The target is an archaeal ArnR1-like winged helix-turn-helix domain-containing protein.

Target sequence: MSKTELNEDQRSILKALYKLAEPSGCKAIGEASQLSWRSVMGKMRGLSSQGLVEKPEKGKYIISEKGKEEIS

Starting binder sequence: SVENYTEDEIMDFIYNNFSDFLRRKGILDDVFRIFEEAGGNVSKGLRKFYELVRRHDSEMARYIKRRIEEFLRSR

Modelled complex:
Amino acid sequence: MSKTELNEDQRSILKALYKLAEPSGCKAIGEASQLSWRSVMGKMRGLSSQGLVEKPEKGKYIISEKGKEEIS
Amino acid sequence: SVENYTEDEIMDFIYNNFSDFLRRKGILDDVFRIFEEAGGNVSKGLRKFYELVRRHDSEMARYIKRRIEEFLRSR
Repeated sequence: MSKTELNEDQRSILKALYKLAEPSGCKAIGEASQLSWRSVMGKMRGLSSQGLVEKPEKGKYIISEKGKEEIS
Repeated sequence: SVENYTEDEIMDFIYNNFSDFLRRKGILDDVFRIFEEAGGNVSKGLRKFYELVRRHDSEMARYIKRRIEEFLRSR
């Protein structure tokens, strides 16, 4: 599977979620990925629609198995 | 209630439900700034947010406040 269809910011978000290893909000993800809160929120919708993240709780995200494959 | 939610959870709800409206009014960045400056004080952030939206569209401000109050009760 190709890993080149995601831009650098999307990959940074996925890597941050993998490292955090628990449901996390976009502000915390921004701190871990060195992206602004607004930038993370703006990209999260696209990541979710591609099945790369999941939302187990209100306002909290985790990396999906498909998302892990994109950054392995 | 407000005490059961973080700024992150509140902003996630606001963004996912109202970002298109806030962007059209040109205030989306101001909303992020309000909550960043509130420093974790959700009540302060919400008060400033409602004041901001009311200045731009009082009918939508009442609607958005009702939607947020319902969200706060849902946990």

All structures and binding outcomes described here are computed predictions rather than measurements.

## Candidate 1: F32->Y

Introducing F32->Y into the starting binder, the first parent, lowers its predicted affinity for the target. F32, in binder helix 2, rests against target W37, R38 and M41, and tyrosine reaches the same residues. The contacts alone do not explain the loss, although the added hydroxyl may be costly to bury in these largely nonpolar surroundings.

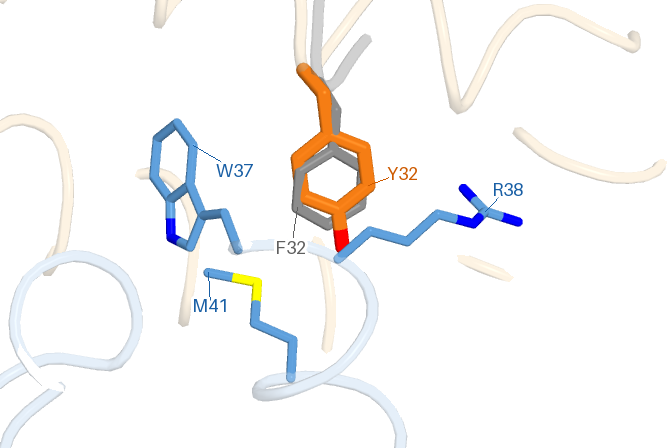
F32->Y beside target W37, R38 and M41, with the old side chain in gray, the new one in orange and target residues in blue. These views use one predicted model apiece and draw its polar contacts as dashes; only those that persist from model to model count as bonds in the text.

## Candidate 2: F32->E

With F32->E, predicted binding worsens sharply. The binder can no longer be placed reliably on the target. Glutamate could in principle pair with target R38, but removing the aromatic ring and bringing a charge next to target W37 and M41 probably costs far more.

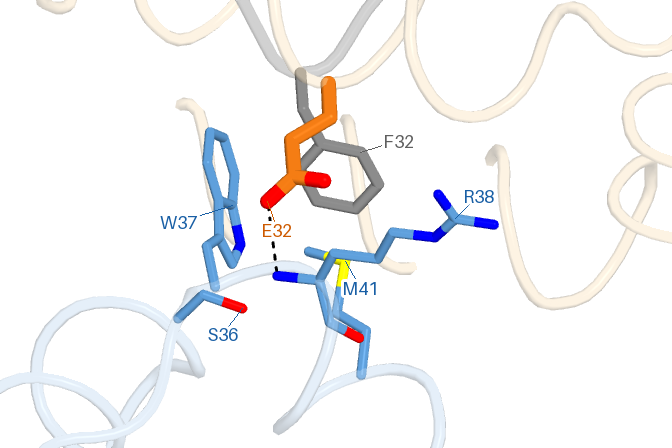
F32->E with target S36, W37, R38 and M41.

## Candidate 3: D29->I

Following D29->I, the binder–target complex shows essentially unchanged predicted binding. D29, in binder helix 2, forms a salt bridge with target R38, whereas isoleucine makes nonpolar contact with that arginine. Either the charge pair contributes little or the new contact offsets its loss. The parent keeps D29.

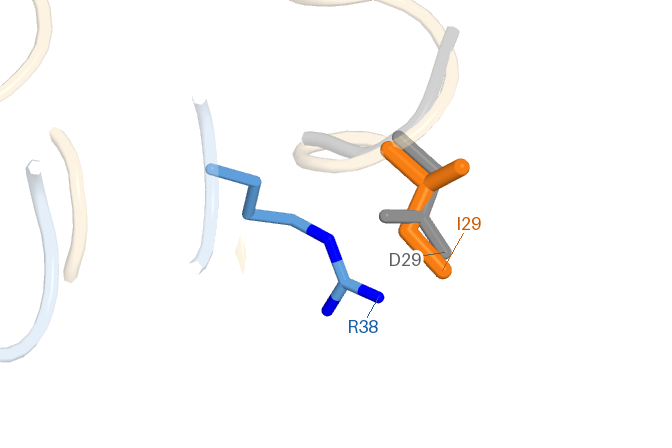
D29->I with target R38.

## Candidate 4: D8->R

Following D8->R, the complex is predicted to be much less stable. In the parent, D8 of binder helix 1 nestles against target G25, C26 and K27, hydrogen-bonding to the backbone of the latter two and to target W37. The candidate has no dependable bound structure. A long, positive side chain seems ill suited to a site occupied by a compact hydrogen-bond acceptor.

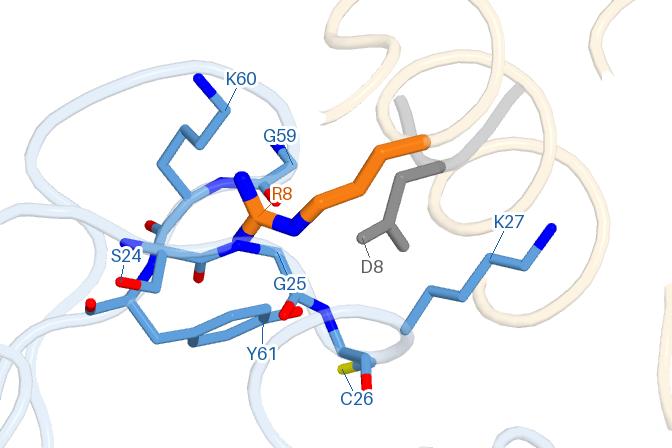
D8->R laid onto the parent's pose, with target S24, G25, C26, K27, G59, K60 and Y61.

## Candidate 5: S74->I

Introducing S74->I leaves the predicted affinity about the same. S74, in binder helix 4, hydrogen-bonds to target K58, which isoleucine only grazes. This bond therefore appears dispensable, but the mutation offers no gain and is not adopted.

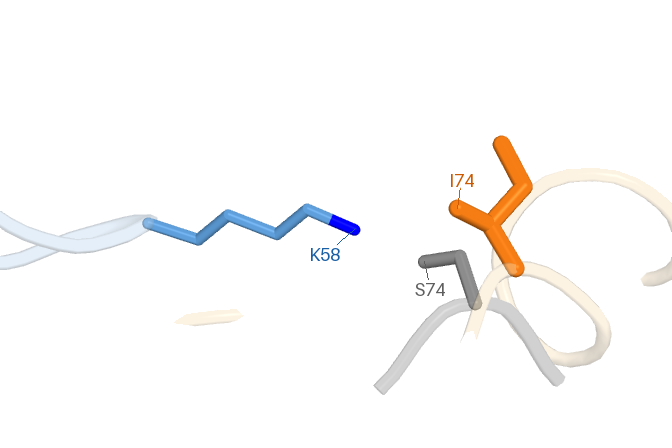
S74->I with target K58.

## Candidate 6: F32->Q

For F32->Q, the computed result is much poorer binding. The ring's contacts with target W37, R38 and M41 give way to an uncertain binding mode. Because neutral glutamine also fares badly, charge is unlikely to be the whole problem with glutamate, and loss of the ring is a plausible common cause.

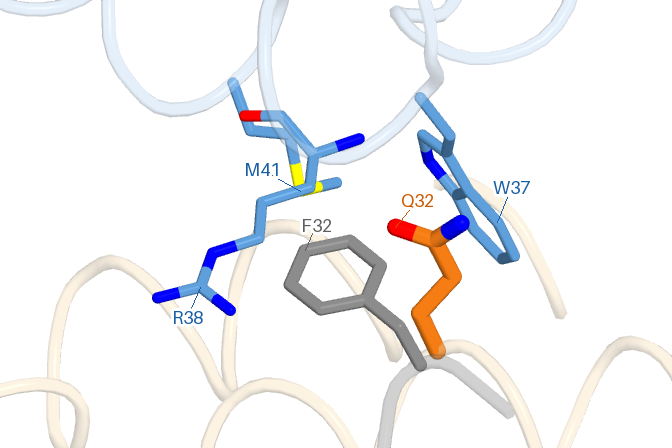
F32->Q laid onto the parent's pose, with target W37, R38 and M41.

## Candidate 7: N16->D

Following N16->D, the complex shows improved predicted binding. N16, in binder helix 1, makes only glancing contact with target R45, K55 and Y61. Aspartate, similar in shape but negative, forms salt bridges with R45 and K55, which likely explains the gain.

Elsewhere, binder Y5 gains a hydrogen bond to target K58, and binder D12 gains contact with target M41 and a backbone hydrogen bond with target R45. Binder D8 no longer presses against target C26. This candidate becomes the parent.

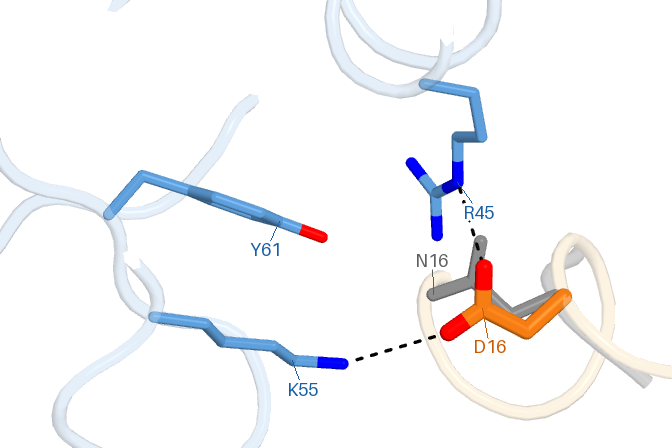
N16->D with target R45, K55 and Y61.

## Candidate 8: Y15->I

Following Y15->I, the modelled complex is far less stable. Y15, in binder helix 1, lies across target M41, G42 and R45, while isoleucine merely brushes M41. Glycine leaves the target's helix surface open to a broad ring, and the shorter, branched side chain probably cannot cover it. The newly gained contacts of binder Y5 and D12 also disappear, although binder E7 now meets target W37.

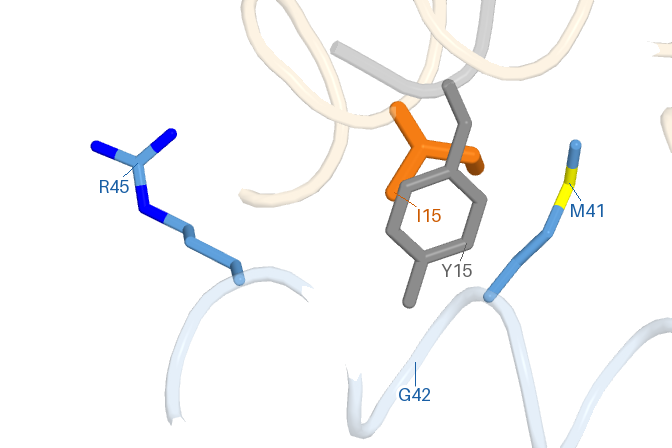
Y15->I with target M41, G42 and R45.

## Candidate 9: F32->Y

Introducing F32->Y, this time into the parent carrying D16, again lowers predicted affinity. The ring still meets target W37, R38 and M41, and binder D8 regains contact with target C26. The same result in both backgrounds supports the inference that the hydroxyl itself is unfavorable here.

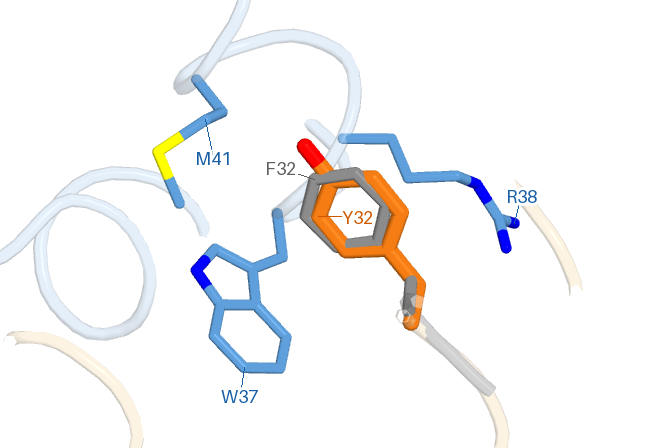
F32->Y with target W37, R38 and M41.

## Candidate 10: D8->Y

With D8->Y, binding is predicted to worsen greatly. Tyrosine still touches target K27 and W37, but lacks aspartate's contact with target G25 and its hydrogen bonds to W37 and the C26 and K27 backbone. Binder E7 also loses its salt bridge with target K27, and binder D12 loses its contact with target M41 and its backbone hydrogen bond with target R45. The bulky ring may unsettle this stretch of binder helix 1.

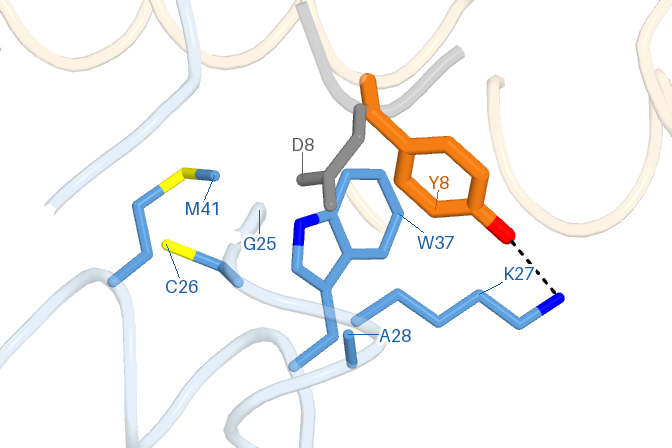
D8->Y with target G25, C26, K27, A28, W37 and M41.

## Candidate 11: Y5->N

Following Y5->N, the complex shows stronger predicted binding. Y5, near the binder's N-terminus, leans on and hydrogen-bonds to target K58. Asparagine instead hydrogen-bonds to K60 in the same target loop.

Binder D8 changes partners too, giving up its contact with target K27 and its bonds to the C26 and K27 backbone for contact with target G59 and a salt bridge with K60. Binder E7 gains contact with target W37. The smaller residue may let helix 1 settle differently against the loop, so the benefit need not come from the new hydrogen bond alone. This candidate becomes the parent.

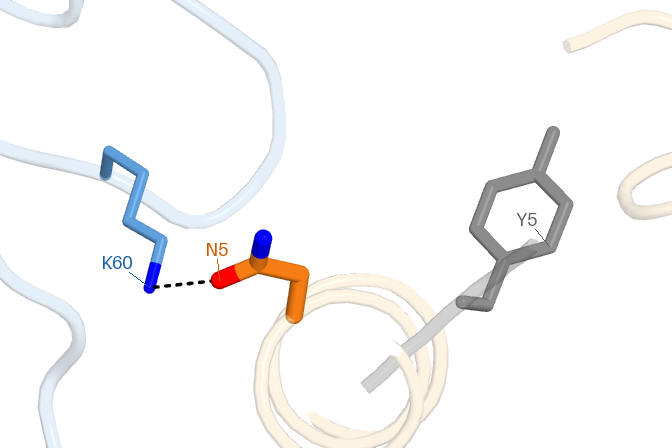
Y5->N with target K60, the old binder laid onto the new pose.

## Candidate 12: D8->E

Following D8->E, the complex is expected to be much less stable. Glutamate keeps the contact with target G25 but loses those with target G59 and K60, including the salt bridge. It instead touches target K27 and hydrogen-bonds to W37 and the C26 and K27 backbone, much as D8 did originally. Binder D12 trades its close contact with target Y61 for G59, and binder D16 gains a salt bridge with target K55.

The contacts do not fully account for so large a loss. Since arginine, tyrosine and glutamate are all larger than aspartate, limited room is a plausible shared explanation.

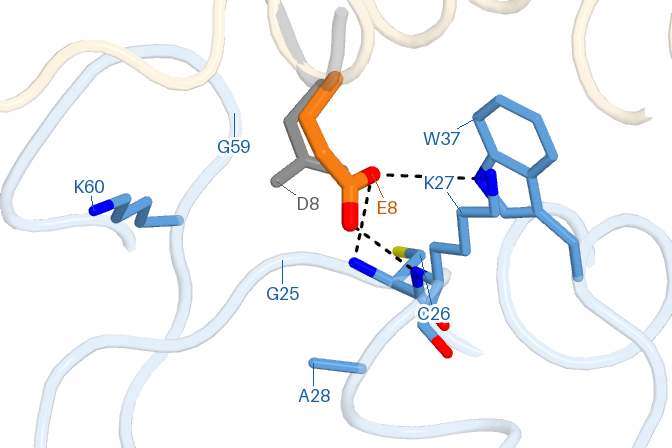
D8->E with target G25, C26, K27, A28, W37, G59 and K60.

## Candidate 13: D29->E

Introducing D29->E roughly preserves predicted affinity. Aspartate in this parent both rests against target R38 and forms a salt bridge with it, and glutamate retains only the bridge. Together with the isoleucine result, this suggests a tolerant position. D29 is kept.

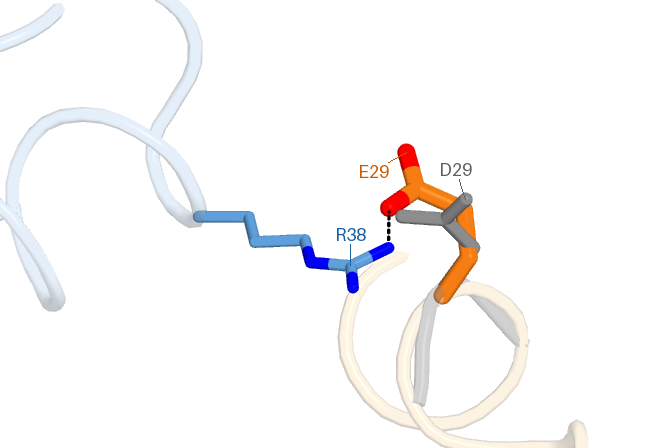
D29->E with target R38.

## Candidate 14: F32->L

For F32->L, predicted binding deteriorates severely, and the binder's placement becomes uncertain. Leucine is nonpolar, but smaller than phenylalanine and not flat. Covering target W37, R38 and M41 thus appears to require an aromatic ring as well as hydrophobicity.

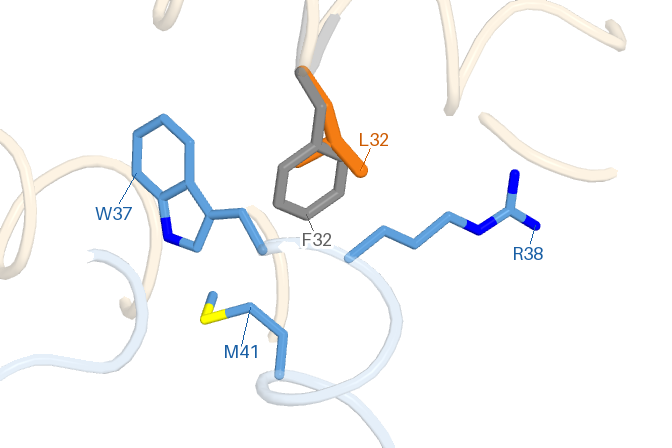
F32->L laid onto the parent's pose, with target W37, R38 and M41.

## Candidate 15: E36->W

Following E36->W, the complex shows strongly impaired predicted binding. E36, in binder helix 2, lies against target W37. With tryptophan there, no trustworthy bound arrangement emerges, so the cause is unclear. The indole may crowd W37, or the lost negative charge may matter on this basic target surface.

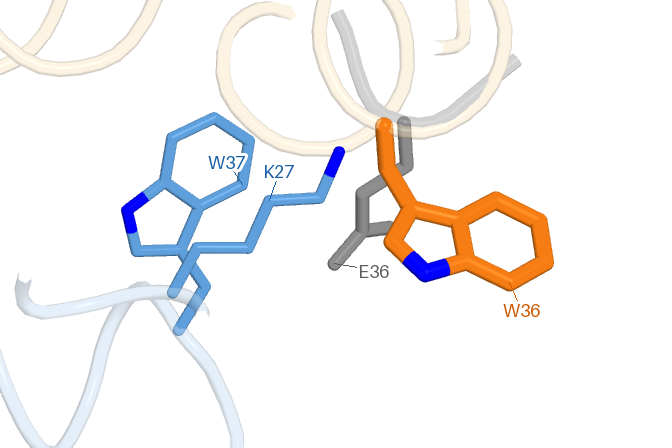
E36->W laid onto the parent's pose, with target K27 and W37.

## Candidate 16: F71->I

Following F71->I, the modelled complex is about equally stable. F71, in binder helix 4, rests against target K58, whereas isoleucine makes no persistent contact with the target. As with binder S74, the link from helix 4 to K58 seems to add little. The mutation is not carried forward.

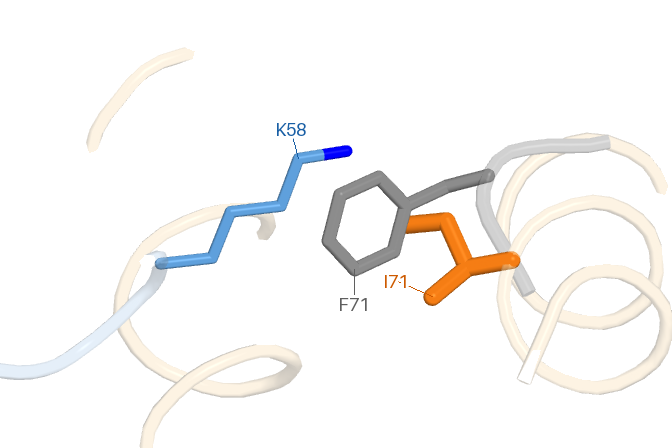
F71->I with target K58.

## Final design and target preferences

The best design overall is candidate 11, which carries N16->D and Y5->N. It is predicted to bind far better than the starting binder, with a confidently modelled interface.

Final binder sequence: SVENNTEDEIMDFIYDNFSDFLRRKGILDDVFRIFEEAGGNVSKGLRKFYELVRRHDSEMARYIKRRIEEFLRSR

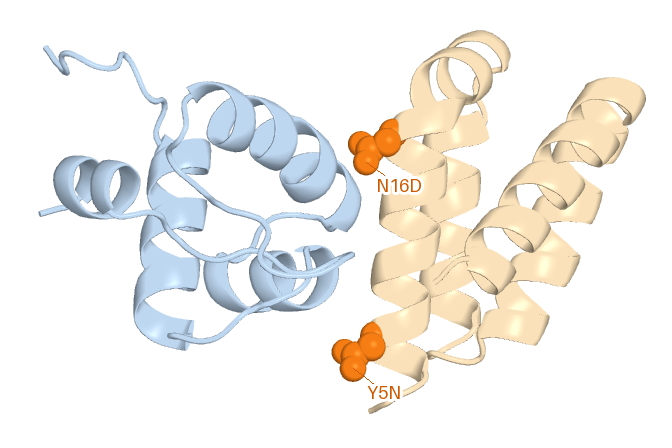
The whole final complex, with the target in pale blue, the binder in pale orange and the side chains that differ from the start as orange spheres.

The predictions favor aromatic rings over the target's W37–R45 helical surface: phenylalanine at binder position 32, against W37, R38 and M41, and tyrosine at position 15, across M41, G42 and R45. Binder M11, L28, F35 and E36 surround this core, though only E36 was varied.

They also favor short acidic or polar side chains in binder helix 1, facing the target's basic residues. In the final model, D16 pairs with target R45, D8 pairs with target K60, and N5 hydrogen-bonds to that same lysine. Binder D12, which was not varied, pairs with target R45 and K55 and hydrogen-bonds to Y61.

Binder positions 29, 71 and 74 tolerate the mutations tried, without predicted gain. The changes to avoid, according to the predictions, are enlarging D8 even while keeping its charge, removing or hydroxylating the F32 ring, replacing Y15 with a smaller branched residue, and placing tryptophan at position 36.